# Recognition of the RNA-binding protein KhpA by a three-helix minibinder

The target was the RNA-binding protein KhpA from an Acidobacteriota bacterium.

Target sequence: MSLDGRMRAFLESVVRALVEKPDSARVEVLDGRRATRFLLHVDPEDRGQVIGKEGLTIRALRTLVEISAHRHRRRFEVEIPD

Starting binder sequence, the first parent sequence: MSEEEEYRLFAEAMKIIKEFVLKKAEKIDDPEEKEKYLNTFISALKTLREIPPDFMERYEKEQ

Structure prediction before any mutation:
Amino acid sequence: MSLDGRMRAFLESVVRALVEKPDSARVEVLDGRRATRFLLHVDPEDRGQVIGKEGLTIRALRTLVEISAHRHRRRFEVEIPD
Amino acid sequence: MSEEEEYRLFAEAMKIIKEFVLKKAEKIDDPEEKEKYLNTFISALKTLREIPPDFMERYEKEQ
């Protein structure tokens, strides 16, 4: 399994643990020129759970992802699309 | 950024996520459901160990 695939699976598993409607949560991978983008699709009512108080939860997820990206000389971005 | 700074960032991020998950688990009244929920999160962490750098081994020893 690729680095991108392993990261997608990790993010999907964690996001499903954070939300009230895990069956509605999925992670989409978009491979761009500047960065690989991981889009966290969740039920609209679950957006606050993923973002967390003062954005602390989404920033924690980004930190975990960016540490791995740096070690592989990659750029990863984590987004919660509207 | 040094490896020690990366580890400190990893540990801080992991603490935030674990605290959120533990608070959610506290609200689960059924013990069997709570254990199942926590096992799902543990499985997610095992996935993270297969994504370098593997800071989880160090993190677990220091907790």
């Amino acid at each position: 399994m690729s680095l991108d695939g392993r990261m997608r699976a990790f993010l999907e598993s964690v996001v499903r643990a954070l939300v009230e409607k895990p069956d509605s949560a999925r992670v989409e991978v978009l491979d761009g020129r500047r960065a690989t983008r991981f889009l966290l699709h969740v039920d609209p009512e679950d957006r606050g759970q993923v973002i967390g108080k003062e954005g602390l939860t989404i920033r924690a997820l980004r930190t975990l992802v960016e540490i791995s990206a740096h070690r592989h000389r990659r750029r990863f971005e984590v987004e919660i699309p509207d | 950024m040094s490896e020690e700074e990366e580890y400190r960032l990893f540990a801080e991020a992991m603490k935030i996520i674990k605290e959120f998950v533990l608070k959610k688990a506290e609200k689960i009244d059924d013990p069997e459901e709570k254990e199942k929920y926590l096992n799902t999160f543990i499985s997610a962490l095992k996935t993270l160990r297969e994504i370098p750098p593997d800071f989880m081994e160090r993190y677990e020893k220091e907790q």

Every structure described here was modelled, and whether a change helped or hurt binding was likewise a computed prediction that no experiment has tested.

## Arg71, Phe10 and the Ala17 edge

Consequence of E6L with L48D: a large predicted loss of binding. The parent sequence stayed as it was. In binder helix 1, Glu6 had formed a salt bridge with target Arg71; Leu6 only grazed Ile67 and His70. In helix 2, Leu48 had packed against target Phe10, whereas Asp48 had no steady contact. A charged side chain probably suited the non-polar ring of Phe10 poorly, though the pair was tested together.

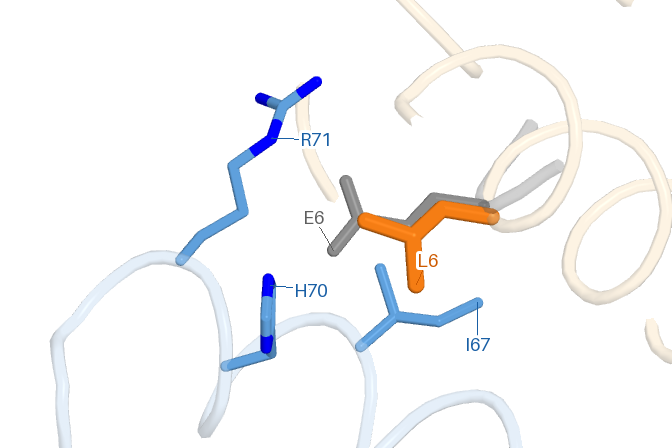
Close-up of E6L with target residues Ile67, His70 and Arg71; the old side chain is gray, the new one orange and the target blue. The close-ups each come from a single predicted structure, whose polar contacts are dashed; a bond that most other predictions lack is treated as absent in the text.

Swapping in Y37W and P53I left the design, by prediction, a much weaker binder of the target, and the parent sequence was retained. Tyr37, in helix 2, had packed on target Ala17 and hydrogen-bonded to its backbone; Trp37 kept only the packing. Pro53, at the start of helix 3, had packed on Ile67, Ser68 and Arg71, while Ile53 held none of them steadily. That lost packing may have contributed, but the two replacements were not separated.

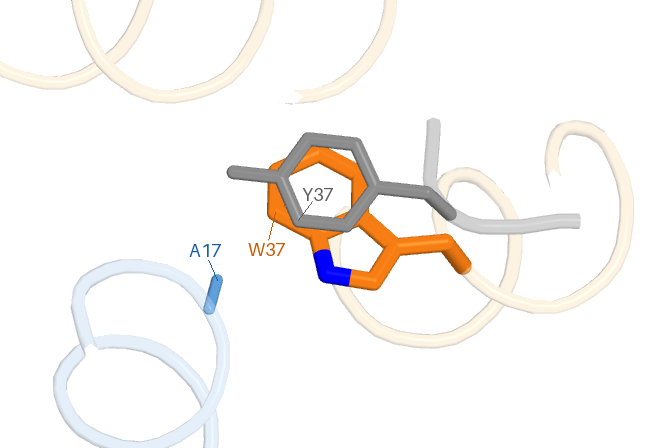
Close-up of Y37W with target residue Ala17.

The variant carrying K24R, E50D and I51Y was predicted to be strongly destabilizing for binding, so it was not carried forward. In helix 1, Arg24 kept a hydrogen bond to the backbone of target Val19, exchanged the one at Ala17 for one at Leu18, and added a salt bridge with Glu20. In helix 2, the backbone hydrogen bond from Glu50 to Arg6 was absent with Asp50. Ile51 had packed on Arg6 and Met7; Tyr51 packed on Ser68 instead. The larger, more polar Tyr may have fitted less well than Ile beside Met7.

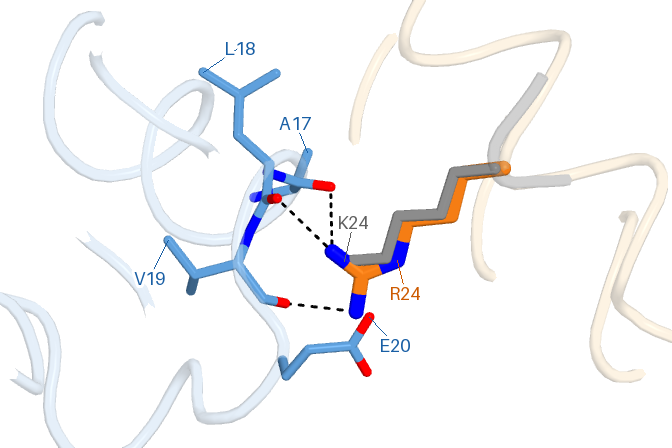
Close-up of K24R with target residues Ala17, Leu18, Val19 and Glu20.

## Around Leu18 and Phe10

Consequence of F20A with P53F: predicted weaker binding, with no change to the parent sequence. Phe20, in helix 1, had packed on target Leu18 and Gln49; Ala20 made only slight contact with Leu18 and Thr57. Phe53 kept Pro53's contacts with Ile67, Ser68 and Arg71 and added His72. Ala was probably too small to fill the space at position 20, and the extra contact at position 53 did not offset the overall predicted loss.

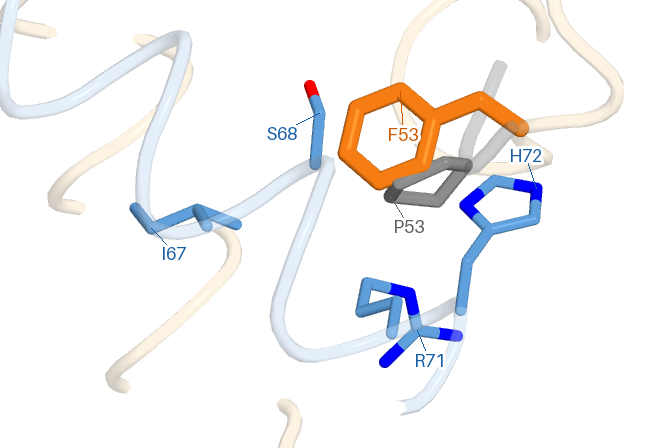
Close-up of P53F with target residues Ile67, Ser68, Arg71 and His72.

Swapping in V21L and L48Q left a weaker binder of the target, according to the prediction, and the parent sequence stood. In helix 1, Leu21 packed on target Ala17, where Val21 had only brushed Leu18. In helix 2, Gln48 still packed on Phe10, and gained packing on Arg6 and a hydrogen bond to its backbone. Added contacts did not bring a predicted gain; the polar Gln may have been a poorer partner than Leu for the Phe10 ring.

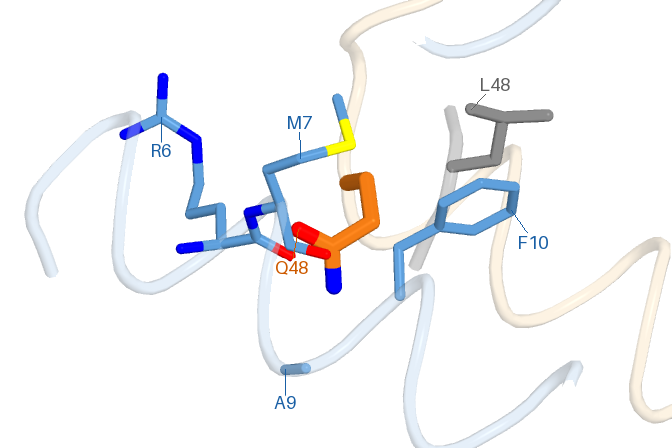
Close-up of L48Q with target residues Arg6, Met7, Ala9 and Phe10.

The variant with L9F, L48M and F55H was predicted to be about neutral for binding, and the parent sequence was kept. Phe9, in helix 1, touched target Thr63 and Ile67 as lightly as Leu9 had. Met48 packed on Phe10 just as Leu48 had, and His55, in helix 3, retained Phe55's slight contacts with Ile67 and Arg71. Met is non-polar like Leu, which probably explains why it was tolerated beside Phe10.

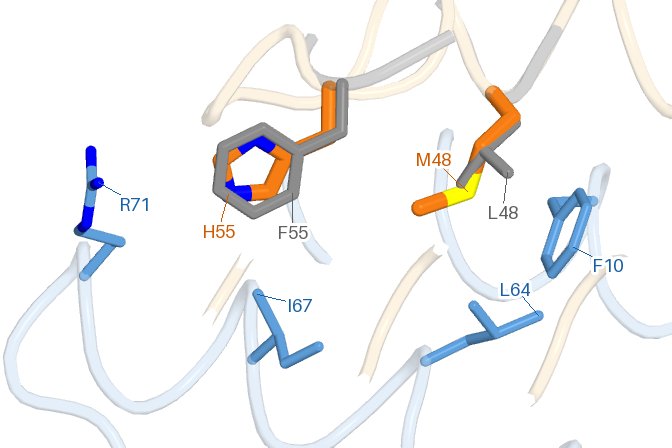
Close-up of L48M and F55H with target residues Phe10, Leu64, Ile67 and Arg71.

## Leu18, Ser13 and Phe10

Consequence of F20I with A44G: predicted binding was essentially preserved, and the parent sequence did not change. Ile20 kept Phe20's packing on target Leu18 and exchanged Gln49 for Thr57. In helix 2, Ala44 had packed on Ser13, while Gly44 touched Ser13 and Phe10 only lightly. Ile probably served at position 20 because it was still a sizeable non-polar side chain.

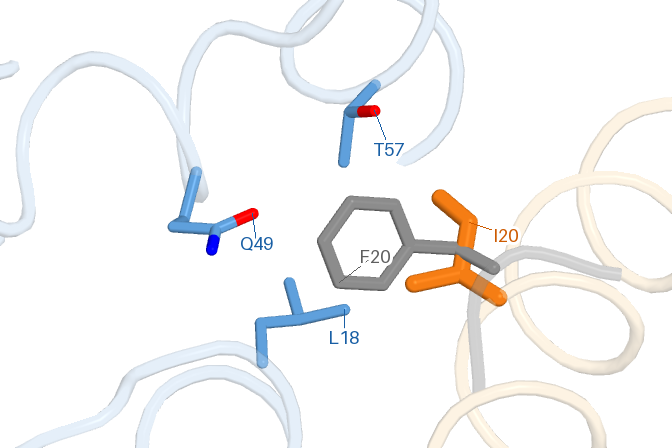
Close-up of F20I with target residues Leu18, Gln49 and Thr57.

Swapping in F20M and A44N left what was predicted to be a weaker binder of the target, and the parent sequence remained in place. Met20 had only slight contact with target Leu18, Gln49 and Thr57. Asn44 kept the packing on Ser13 and added a hydrogen bond to it. The thinner contact at position 20 may have outweighed that bond, but the contacts do not settle which replacement mattered.

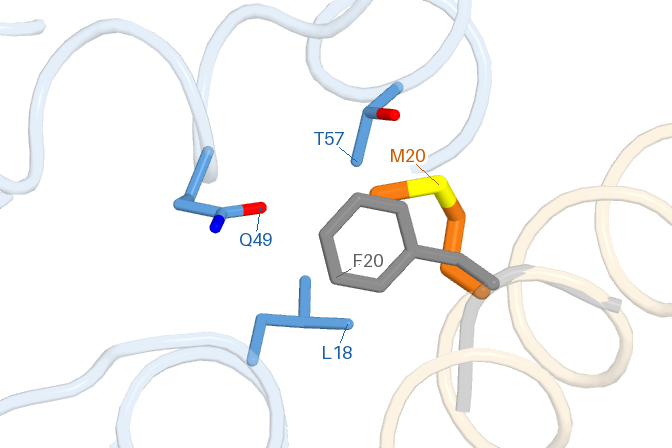
Close-up of F20M with target residues Leu18, Gln49 and Thr57.

The variant with L9I, D29G and T47A was predicted to be strongly destabilizing for binding and was set aside. Ile9 reproduced Leu9's light touch on target Thr63 and Ile67. Position 29, in the loop between helices 1 and 2, had no steady target contact with either residue. In helix 2, Thr47 had packed on Ala9 and Phe10, and Ala47 reached neither steadily. The small Ala side chain probably left that patch poorly covered, although three replacements came together.

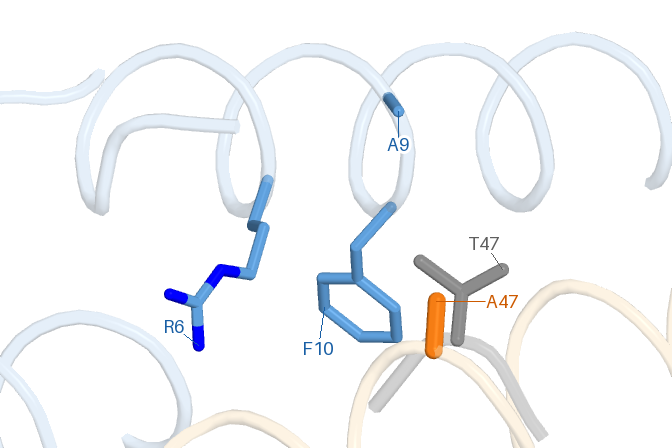
Close-up of T47A with target residues Arg6, Ala9 and Phe10.

## From Ala9 to Ala17

Consequence of I17L with T47I: predicted stronger binding. This candidate became the new parent sequence. In helix 1, Leu17 packed on target Ala60 and Leu61, as Ile17 had. In helix 2, Ile47 kept Thr47's contacts with Ala9 and Phe10. Ile is less polar than Thr, which may have suited this non-polar patch better, but the pair was not separated.

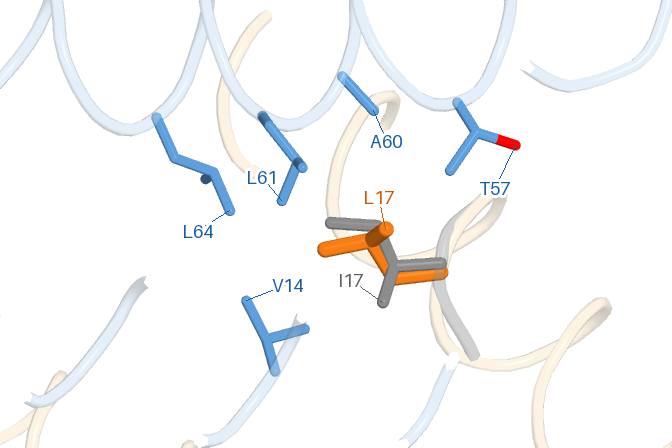
Close-up of I17L with target residues Val14, Thr57, Ala60, Leu61 and Leu64.

Swapping in Y37T and S43R left the design a stronger binder of the target, by prediction, and it became the parent sequence in turn. Thr37 gave up Tyr37's hydrogen bond to the backbone of target Ala17 and touched that residue only lightly. Arg43, also in helix 2, gained slight contact with Ser13, where Ser43 had none. Nearby, binder Thr40 newly packed on Ser13 and Arg16. These modest changes do not clearly explain the predicted gain.

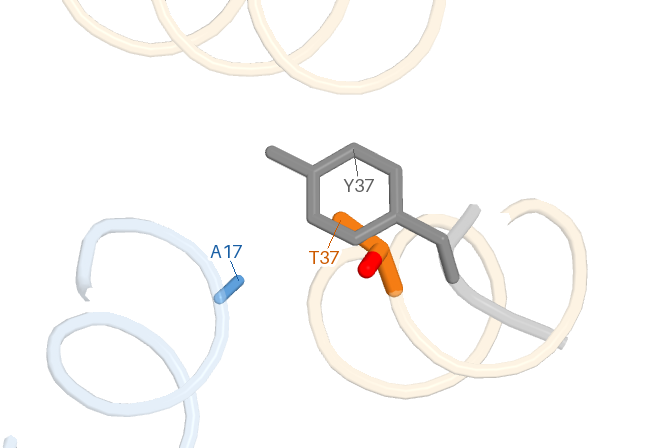
Close-up of Y37T with target residue Ala17.

## His70, Leu64 and Ser68

The variant with E6K and M14V was predicted to be about neutral for binding, so the parent sequence was left alone. Lys6 lost Glu6's salt bridge with target Arg71 but hydrogen-bonded to His70. Val14, in helix 1, packed on Leu64 as Met14 had. Both residues at position 14 are non-polar, which probably suited Leu64.

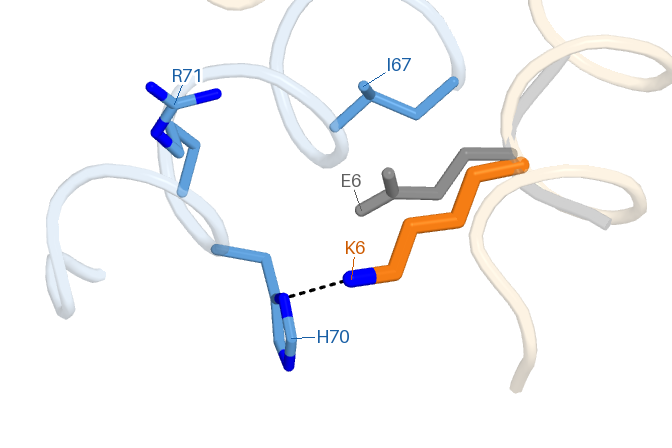
Close-up of E6K with target residues Ile67, His70 and Arg71.

Consequence of E6K with F20I: binding was predicted to be much the same, and the parent sequence was again retained. This time Lys6 packed on target Ile67 and His70, once more without the salt bridge to Arg71. Ile20 packed on Leu18 and Thr57, where Phe20 had met Leu18 and Gln49. The non-polar character shared by Phe and Ile may explain the tolerance at position 20.

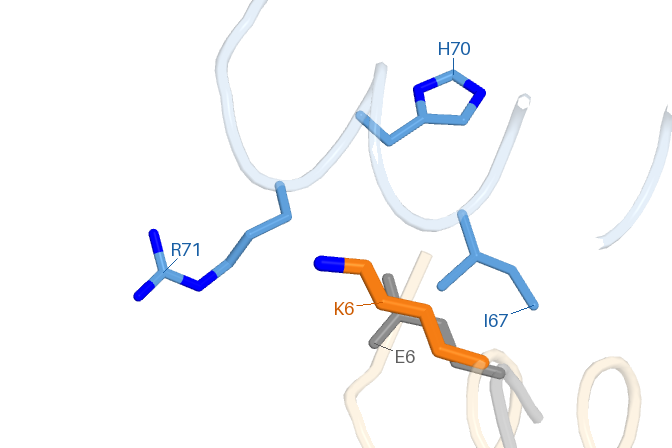
Close-up of E6K in combination with F20I, with target residues Ile67, His70 and Arg71.

Swapping in L9A, F20I and P52N left the design a stronger binder of the target, by prediction, and it became the new parent sequence. Ala9 kept Leu9's light contact with target Thr63 and Ile67, and Ile20 packed on Thr57. In the loop before helix 3, Pro52 had packed on His72 and hydrogen-bonded to Ser68 through its backbone; Asn52 packed on Ser68 and hydrogen-bonded to it. The polar Asn may have suited Ser68, but the combination does not isolate its effect.

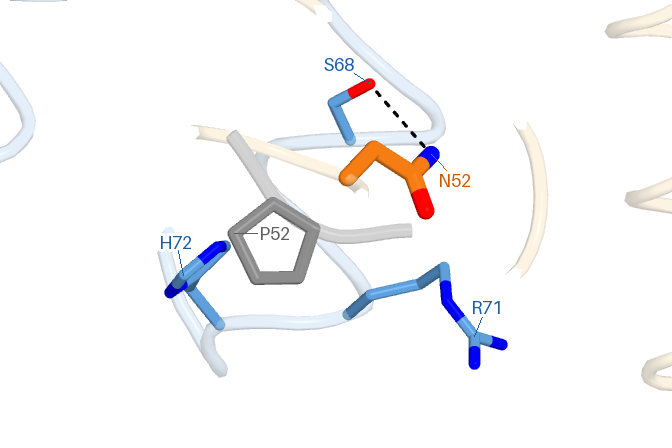
Close-up of P52N with target residues Ser68, Arg71 and His72.

## Leu64, Ile67 and the Val19–Glu20 loop

The variant with F10Y and E50F was predicted to be about neutral for binding and did not replace the parent sequence. In helix 1, Tyr10 packed on target Leu64 and Ile67 exactly as Phe10 of the binder had, probably because both are aromatic. In helix 2, Phe50 lost Glu50's salt bridge with Arg6 and only skimmed that residue.

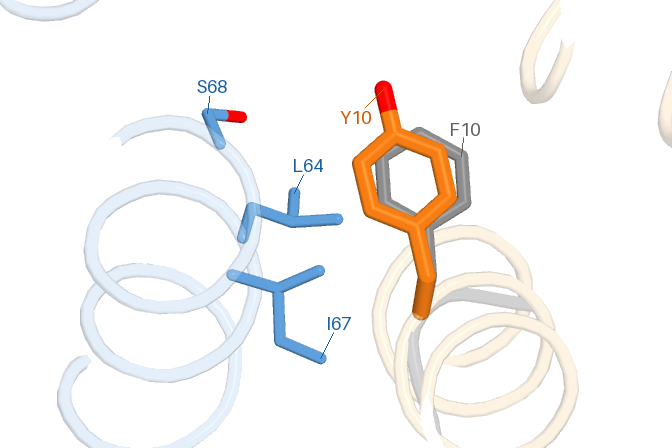
Close-up of F10Y with target residues Leu64, Ile67 and Ser68.

Consequence of K24R with N52K: predicted binding was about equal, and the parent sequence stood. Arg24 kept Lys24's packing on target Leu18 and its hydrogen bonds to the backbone of Ala17, Leu18 and Val19, and added a salt bridge with Glu20. Lys52 packed on Ser68 and Arg71 but lost Asn52's hydrogen bond and sat close to the like charge of Arg71. That unfavourable proximity may have offset the new salt bridge.

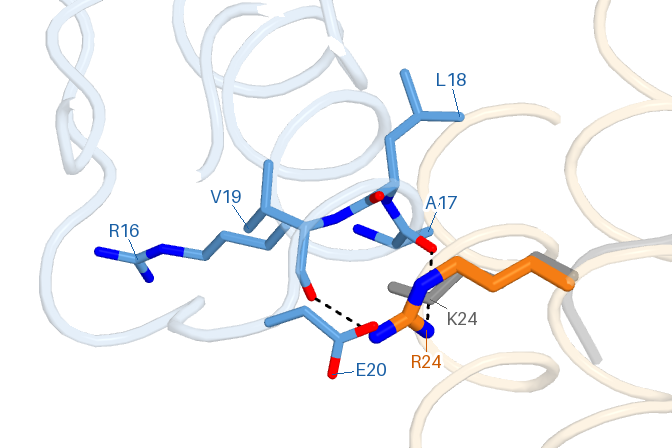
Close-up of K24R with target residues Arg16, Ala17, Leu18, Val19 and Glu20.

The best design overall was therefore the parent sequence containing L9A, I17L, F20I, Y37T, S43R, T47I and P52N, predicted to bind far better than the starting design.

Final binder sequence: MSEEEEYRAFAEAMKILKEIVLKKAEKIDDPEEKEKTLNTFIRALKILREINPDFMERYEKEQ

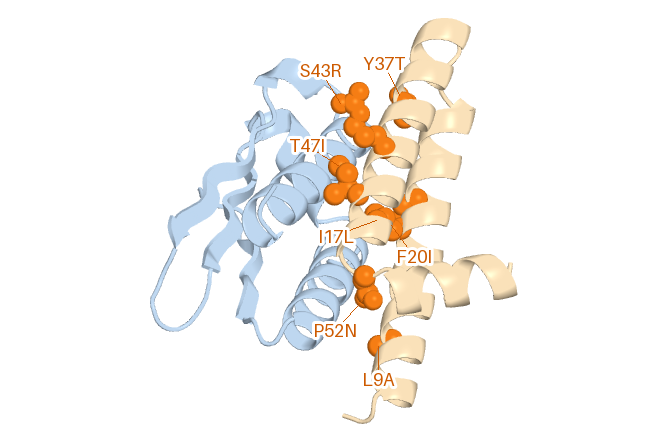
The whole final complex, with the target pale blue, the binder pale orange and the side chains that differ from the start shown as orange spheres.

## What this target wants from a binder

The predictions favored a non-polar core. Binder position 48 called for Leu or Met against target Phe10; Asp and Gln there appeared only in candidates predicted to be weaker. Position 47 favored Ile over Thr, and Ala was best avoided, though each was tested in company. Position 20 accepted Phe or Ile near Leu18 and Thr57, while Ala and Met accompanied predicted losses. Phe or Tyr at position 10, and Met or Val at position 14, suited Leu64.

Around this core, a basic residue at position 24 suited the Ala17–Glu20 stretch; Lys and Arg were comparable in the one candidate without other strongly disruptive changes. At position 52, Asn was a sensible choice beside Ser68, with Lys predicted to be about as good. Position 6 tolerated Glu or Lys near His70 and Arg71, so the salt bridge did not seem essential; Leu was tested only alongside L48D and remains unresolved. Position 37 did not need Tyr's hydrogen bond, since Thr appeared in a candidate with a predicted gain.

Ile51 was worth keeping beside Arg6 and Met7, and Pro53 beside Ile67, Ser68 and Arg71, although the evidence against their replacements came only from combinations. More contacts alone did not ensure a better prediction: the kind of side chain mattered too.